Designing an antibody Fv against YtxJ

The target is the bacterial bacillithiol system redox-active protein YtxJ: MPCPGACPTFGSMDWIPLTTLAQLDEVDAASRHKPVLIFKHSTRCNISSGALNRLERAWTPSDDAAQTIFHLDLLAHRDISNAIAERYGVEHESPQVLVIRDGKCVHVAAHLGITYADTLDALAY

The starting Fv, numbered sequentially along each chain, with H: and L: marking heavy and light residues and target residues left unprefixed: VH: QVQLQESGPGLVKPSETLSLTCTVSGFSLDEYNIHWVRQAPGKGLEWLGVIDWEGLTFYNTPFTSRLTISVDTSKNQFSLKLSSVTAADTAVYYCARQRNSAFSHWGQGTLVTVSS VL: EIVLTQSPDFQSVTPKEKVTITCRASQSLVNELHWYQQKPDQSPKLLIKHVSTLHSGIPSRFSGSGSGTDFTLTINSLEAEDAATYYCQQTVSSPYTFGQGTKLEIK

Modelled complex:
């Protein structure tokens, strides 16, 4: 079962729950059409919820229509978190965002480094 | 247009608290993080920590017990307090604004000397 | 924490020379590597962000390249005003870290 807070509790953002290892192939495939976002979230962590709330507050309906965004519940899916670190060559952090383009990570930020402006700039590449 | 300016006393006695203010203008606080960086004389740059407009902070590990960064949005001011200072805390202190991950705007820096 | 090691620590250079400064990271930075210039008694100034993107107002003689753990700042035709200390910085994870600096002086 995906994280209970993944899509329904994150306001207007249309999160796709990342709940299986096979979905990482779907991330890479989607990223060949346009950049995609992975948000690694610890649902028990105030810093993770604060970072997510800052993105949700700024996220627009036009961002939702334009962007493909994946949410990973770190408490439920440590295997997927480890696989992301290995696949993209990025050490794990919580919270952490990765932007994937053409199957490669082109932007990464963690903790307070996660901002709407930087995330959208990376997604526009 | 975007400006950051550090201010505070230039001399602080050992064991006391260093207090600095970064006054900012030319941008909306709710869109940017403010970082504090210091540079001991003749040495490199050392990142101290970051604060967002809501007051959430993250401190560099050696400073977690001594460092407090805060914000007063009504005054466009960010503050740094470093307690229990020693001569090793003598440095130029900078505040900087983050955009596109990088620090695009820096204050002029203020030298703080820790001496009896 | 991520360690950034610059090379060389110091270089004496002649105007119009091509100058290369390297930055090596203890782990992959993806594209989150930035370069700053600092002249004596001044604050750092952003030169290049995300490996290779020149910051607004920076002369085109500056360029950056690299990926992963190995990065290079190049000054293609050095000018006298480029005498300064240069720092690389990573913003992949907290704490953010800087290289130890590379000082360029004019012969």
């Amino acid at each position: 079962m995906p994280c209970p807070g993944a899509c329904p509790t994150f306001g207007s953002m249309d999160w796709i729950p990342l709940t299986t290892l096979a979905q990482l192939d779907e991330v890479d495939a989607a990223s060949r059409h346009k950049p995609v976002l992975i948000f690694k979230h610890s649902t028990r962590c105030n810093i993770s919820s604060g970072a997510l709330n800052r993105l949700e507050r700024a996220w627009t309906p036009s961002d939702d229509a334009a962007q493909t965004i994946f949410h990973l519940d770190l408490l439920a899916h440590r295997d997927i978190s480890n696989a992301i670190a290995e696949r993209y060559g990025v050490e794990h952090e919580s919270p952490q965002v990765l932007v994937i383009r053409d199957g490669k990570c082109v932007h990464v930020a963690a903790h307070l480094g996660i901002t709407y402006a930087d995330t959208l700039d990376a997604l526009a590449y | 247009q975007v400006q950051l300016q550090e201010s505070g006393p230039g001399l602080v006695k050992p064991s006391e608290t260093l207090s600095l203010t970064c006054t900012v203008s030319g941008f909306s606080l709710d869109e940017y993080n403010i970082h504090w960086v210091r540079q001991a004389p003749g040495k490199g740059l050392e990142w101290l920590g970051v604060i967002d407009w809501e007051g959430l902070t993250f401190y560099n590990t050696p400073f977690t017990s001594r460092l407090t960064i805060s914000v007063d949005t009504s005054k466009n001011q960010f503050s740094l307090k470093l307690s229990s200072v020693t001569a090793a805390d003598t440095a130029v202190y900078y505040c900087a604004r983050q955009r596109n991950s990088a620090f695009s705007h820096w204050g002029q820096g203020t030298l703080v000397t820790v001496s009896s | 924490e991520i360690v950034l090691t610059q090379s060389p620590d110091f270089q004496s250079v002649t105007p119009k020379e091509k100058v290369t400064i390297t930055c090596r990271a203890s782990q992959s930075l993806v594209n989150e590597l930035h370069w700053y210039q600092q002249k004596p008694d001044q604050s750092p100034k952003l030169l290049i962000k995300h490996v290779s993107t020149l910051h607004s107002g920076i002369p085109s003689r500056f360029s950056g390249s690299g990926s992963g753990t190995d990065f290079t700042l190049t000054i293609n035709s050095l000018e006298a005003e480029d005498a300064a200390t240069y720092y690389c910085q990573q913003t992949v994870s907290s704490p953010y870290t800087f290289g130890q600096g590379t000082k360029l002086e004019i012969k």

Every structure and binding effect described here is computed rather than measured.

What happens to binding with glutamate in place of H:Leu56 and alanine in place of L:Val92? It is predicted to fall sharply. The original side chains rest against hydrophobic Leu112 and Val108, respectively. The mutant cannot be placed reliably on the target, leaving the cause unclear, and the starting Fv remains the working design.

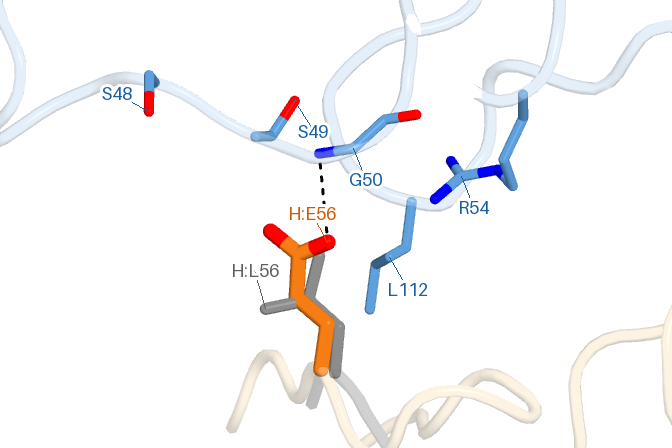
Glutamate in place of H:Leu56 near Arg54 and Leu112, with the old side chain gray, the new orange and target residues blue. The close-ups each come from a single predicted structure, whose polar contacts are dashed; the description keeps to bonds found in a majority of the models.

What do glutamate in place of H:Leu56 and leucine in place of L:Pro95 do to the complex? They strengthen it in the prediction, and both are kept. The glutamate still touches Leu112 and adds a salt bridge to Arg54, a plausible source of the gain. Neither residue at L:95 makes steady target contact, but L:Ser94 takes over hydrogen bonding to Glu93 from L:Ser93.

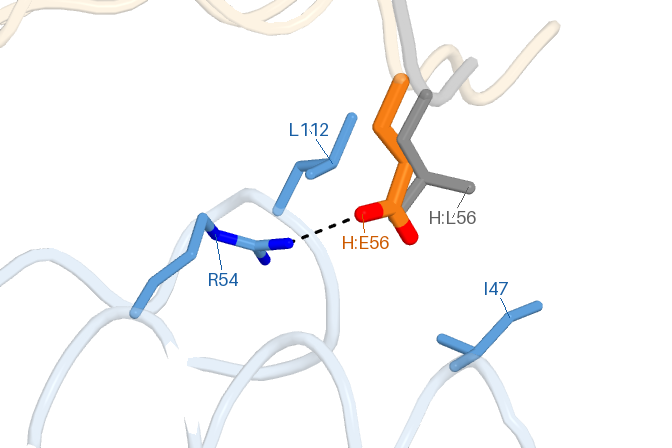
Glutamate in place of H:Leu56, with Ile47, Arg54 and Leu112.

What would you expect from histidine in place of H:Asp52 and alanine in place of L:Val92? Expect stronger binding, so both join the working design. Histidine lies against Arg54 without aspartate's salt bridge, and alanine only grazes Val108. New packing of H:Phe58 on Leu112 and L:Gln27 on Glu91 may compensate. Both replacements from the first mutant are now present, suggesting that their surroundings matter.

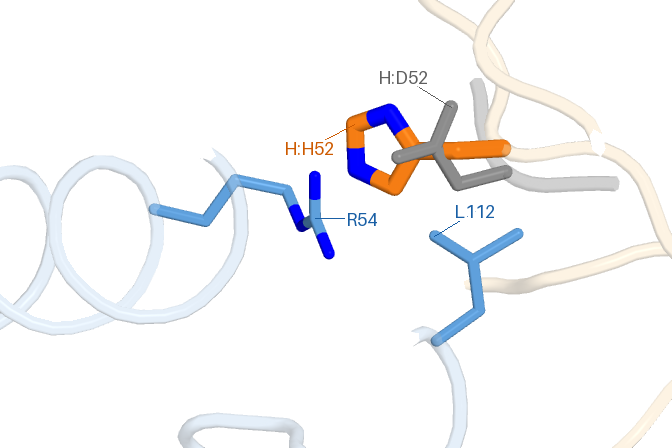
Histidine in place of H:Asp52, with Arg54 and Leu112.

What happens to binding with aspartate in place of H:Glu31 and valine in place of L:Leu29? It is predicted to rise, and both carry forward. Neither shorter side chain touches the target steadily, and the old leucine only brushes Val108, so the contacts do not explain the gain.

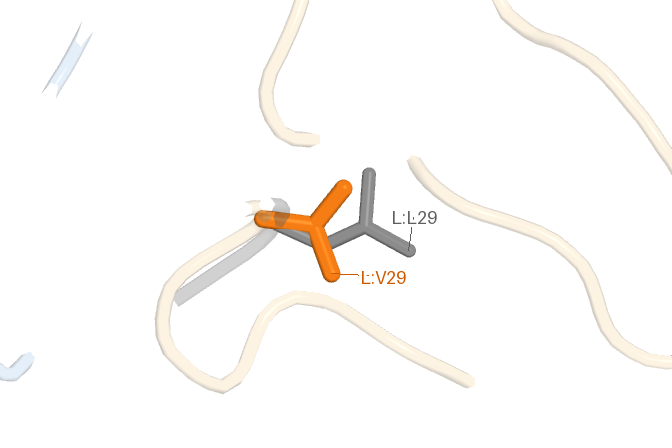
Valine in place of L:Leu29, with no target residue close enough to draw.

What do leucine in place of H:Thr57 and asparagine in place of L:Ser93 do to the complex's strength? Nothing notable is predicted, and the working design stays. Before and after, these positions merely skim Leu112 and Glu93, respectively, which may explain the tolerance.

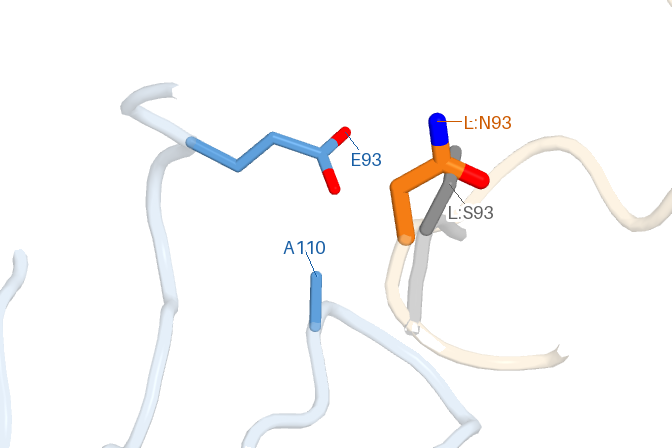
Asparagine in place of L:Ser93, with Glu93 and Ala110.

What would you expect from asparagine in place of L:Glu32 and glycine in place of L:Ser93? Expect weaker binding, so neither is kept. Asparagine preserves the hydrogen bond to the Val108 backbone but loses the packing there and the bond to His107. Glycine makes only faint contact, while H:Asn100 loses its bond to Asp121. These losses may together explain the decline.

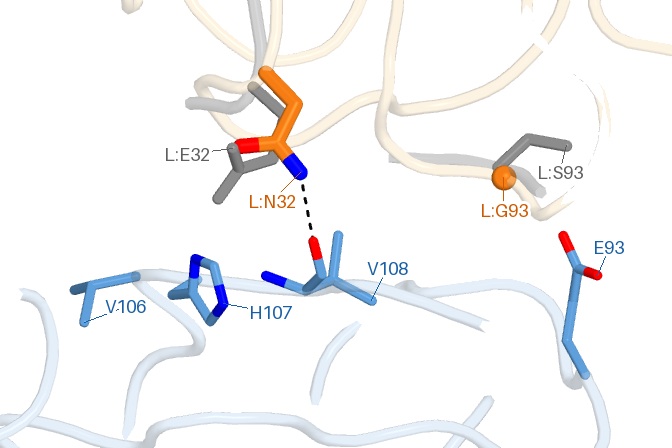
Asparagine in place of L:Glu32 and glycine in place of L:Ser93, with Glu93, His107 and Val108.

What happens with leucine in place of H:Glu56, alanine in place of H:Phe58, glutamate in place of H:Arg99 and valine in place of L:Ala92? Predicted binding drops steeply, and the mutant is discarded. Valine regains Val108, but the H:56 salt bridge to Arg54 and the ring packing on His111 disappear. H:Glu99 also brings negative charge near Asp118. No single replacement can be blamed.

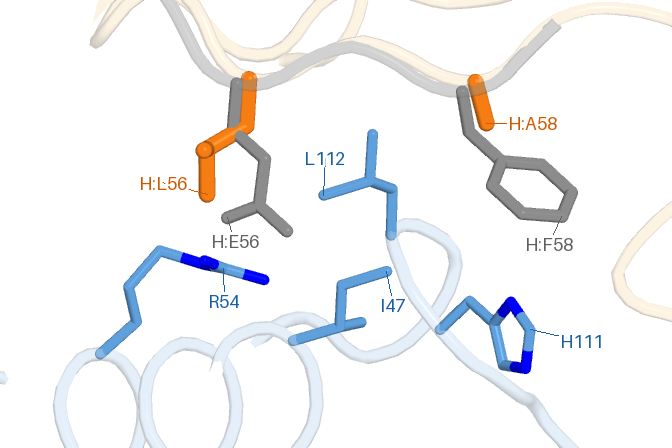
Leucine in place of H:Glu56 and alanine in place of H:Phe58, with Arg54, His111 and Leu112.

What do tyrosine in place of L:Ser28 and valine in place of L:Ser93 do to the complex? They are predicted to weaken it and are dropped. Tyrosine settles against Gly89 and Val90, and valine against Glu93. However, L:Glu32 loses its hydrogen bond to the Val108 backbone, perhaps outweighing the added packing.

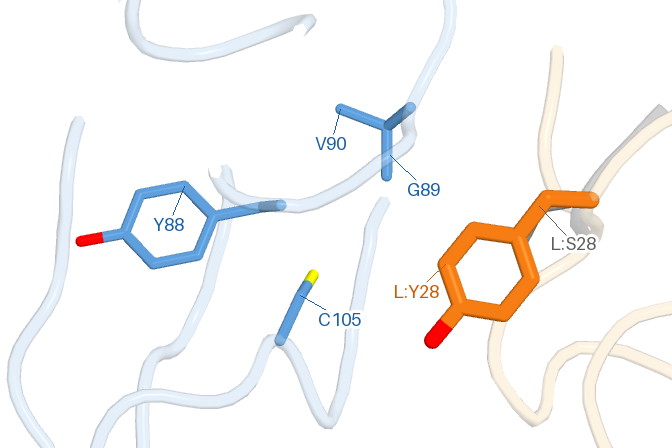
Tyrosine in place of L:Ser28, with Gly89 and Val90.

What would you expect from threonine in place of H:Asp30, glycine in place of L:Ser28, asparagine in place of L:Glu32 and tryptophan in place of L:Tyr96? Expect stronger binding, and all four enter the working design. This time asparagine keeps both the backbone bond and the packing at Val108, while the other three make little or no contact. The gain may be indirect: H:Glu54 forms a salt bridge with Arg54, and H:Gln98 bonds to the Gly113 backbone.

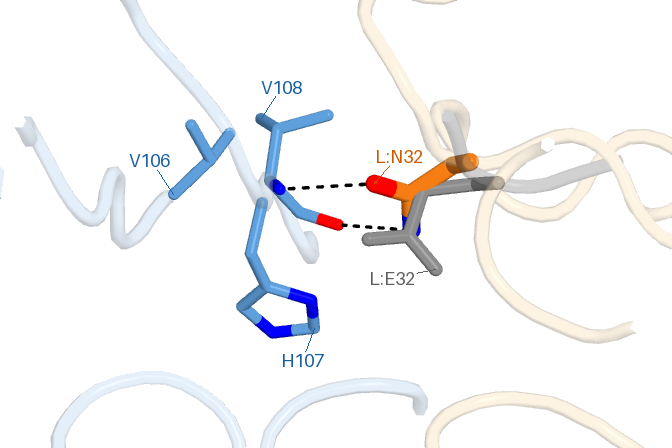
Asparagine in place of L:Glu32, with Val106, His107 and Val108.

What happens to binding with leucine in place of H:Gln98 and phenylalanine in place of H:Arg99? A large fall is predicted, so neither stays. Glutamine hydrogen bonds to Gly113 and Asp118, while arginine rests on Ala117 and pairs with Asp121. The hydrophobic replacements find no steady contact and seem poorly suited to this acidic patch.

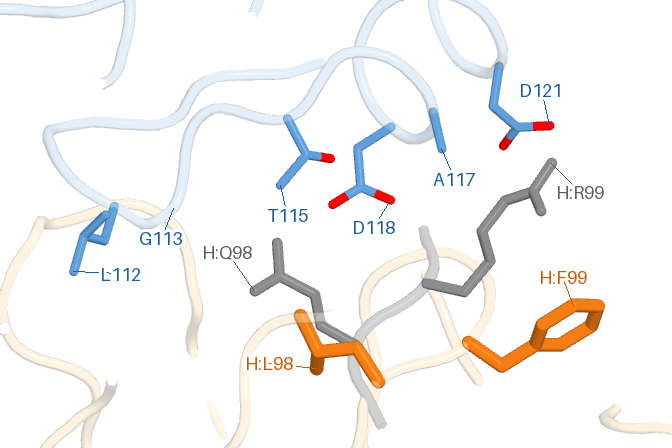
Leucine in place of H:Gln98 and phenylalanine in place of H:Arg99, with Gly113, Asp118 and Asp121.

What do asparagine in place of H:Arg99 and serine in place of H:Asn100 do to the complex? Its computed strength hardly changes, and the working design stands. The salt bridge and hydrogen bond to Asp121 vanish, but serine keeps the backbone bond to Asp118. Bonding to Asp121 therefore looks dispensable, pointing to H:Gln98 as the likelier source of the previous loss.

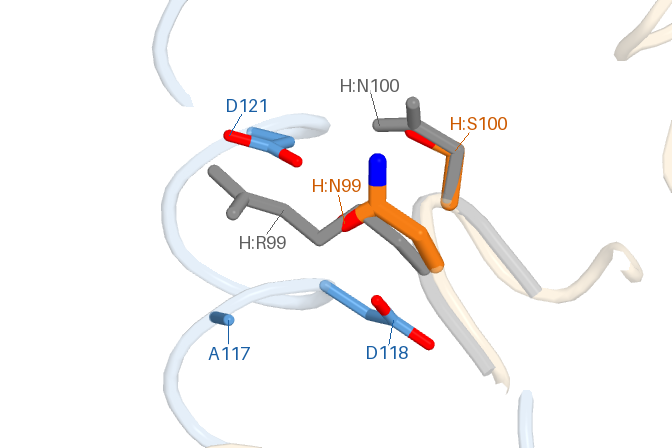
Asparagine in place of H:Arg99 and serine in place of H:Asn100, with Asp118 and Asp121.

What would you expect from isoleucine in place of H:Gln98 and aspartate in place of L:Gln27? Expect much weaker binding, so both are set aside. Isoleucine's side chain cannot hydrogen bond to Gly113 or Asp118, and aspartate sits close to the similarly charged Glu91. Lost bonds and repulsion may both contribute.

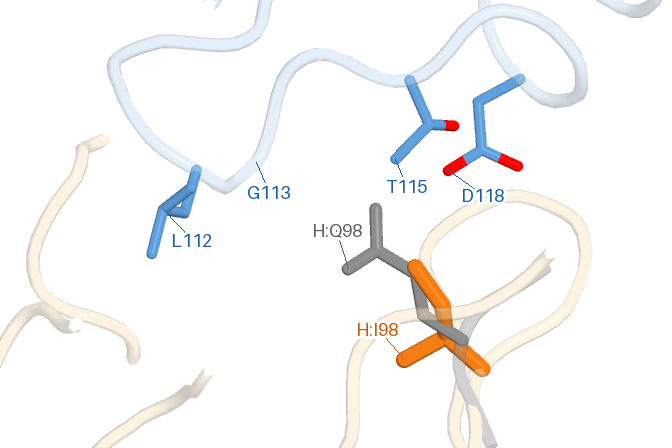
Isoleucine in place of H:Gln98, with Gly113 and Asp118.

What happens to binding with tyrosine in place of H:Phe58 and lysine in place of H:Arg99? It is predicted to stay about level, and neither is adopted. Tyrosine keeps a ring against His111 and Leu112, and lysine keeps the salt bridge to Asp121, so the chemistry is largely conserved.

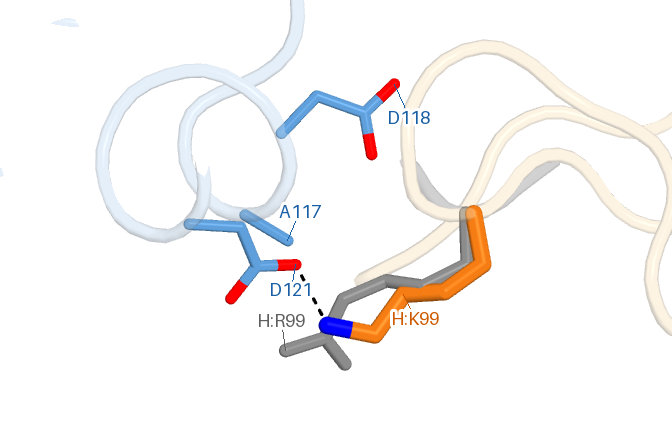
Lysine in place of H:Arg99, with Ala117, Asp118 and Asp121.

What do asparagine in place of H:His52 and leucine in place of L:Asn32 do to the complex? They weaken it in the prediction and are not kept. Leucine lies against His107 and Val108 but gives up the bond to the strand's backbone. H:Asn52 scarcely reaches Arg54, and H:Glu54 loses its salt bridge there. Either region could be responsible.

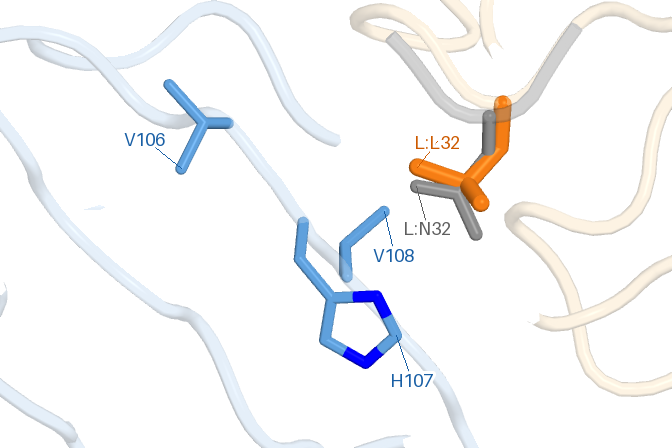
Leucine in place of L:Asn32, with His107 and Val108.

What would you expect from phenylalanine in place of H:Gln98 and threonine in place of H:Asn100? Expect far weaker binding, leaving the working design unchanged. The ring meets Thr115 and Asp118 but cannot supply glutamine's hydrogen bonds. Threonine keeps the same backbone bond as the tolerated serine, so losing glutamine is the likelier cause. As in the other H:Gln98 mutants, contacts with Arg54 also loosen.

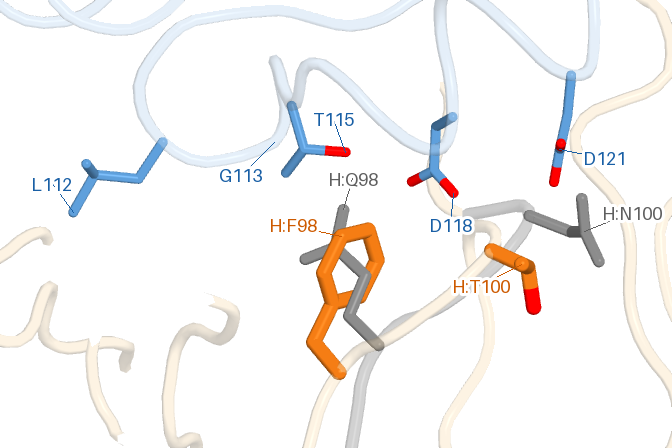
Phenylalanine in place of H:Gln98 and threonine in place of H:Asn100, with Thr115, Asp118 and Asp121.

What happens to binding with methionine in place of H:Glu56 and histidine in place of L:Ser94? It is predicted to hold roughly steady, and neither carries forward. Methionine retains the packing on Arg54 and Leu112, though the salt bridges to Arg54 go. Histidine keeps the bonds to Glu93 and adds packing there and on His111, possibly offsetting that loss.

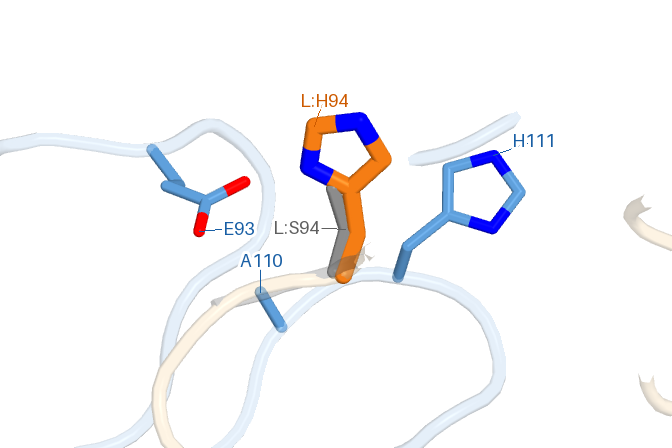
Histidine in place of L:Ser94, with Glu93, Ala110 and His111.

The best design overall is the ninth mutant, predicted to bind far better than the start: VH: QVQLQESGPGLVKPSETLSLTCTVSGFSLTDYNIHWVRQAPGKGLEWLGVIHWEGETFYNTPFTSRLTISVDTSKNQFSLKLSSVTAADTAVYYCARQRNSAFSHWGQGTLVTVSS VL: EIVLTQSPDFQSVTPKEKVTITCRASQGVVNNLHWYQQKPDQSPKLLIKHVSTLHSGIPSRFSGSGSGTDFTLTINSLEAEDAATYYCQQTASSLWTFGQGTKLEIK

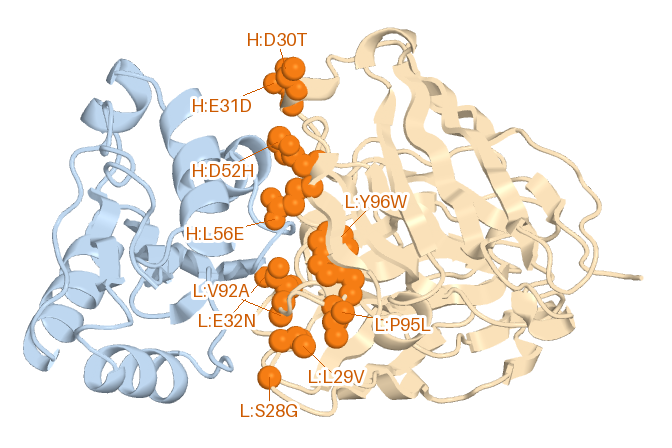
The final complex, with the target pale blue, the binder pale orange and side chains that differ from the start as orange spheres.

What does YtxJ want from a binder? The predictions most clearly favor glutamine at H:98, bonding to Gly113 and Asp118, alongside backbone bonds from H:100 and H:101 to Asp118. They also favor a polar side chain at L:32 that reaches the Val108 backbone, and retain a hydrogen-bonding partner for Glu93 at L:94.

In the favored design, H:Asn33 bonds to the Leu112 backbone, H:Val50 and an aromatic H:58 pack around that leucine, and L:Val30 covers Val106 and Val108. H:His52 lies against Arg54, acidic H:Glu54 pairs with Arg54 and Arg57, and a long side chain at H:56, glutamate or possibly methionine, spans Arg54 and Leu112. H:99 tolerates lysine or asparagine.

The predictions argue against hydrophobic residues at H:98 and, more tentatively, against acids facing Glu91 or Asp118 and extra packing that costs the Val108 backbone bond. Because every mutant combines replacements, these preferences remain inferences.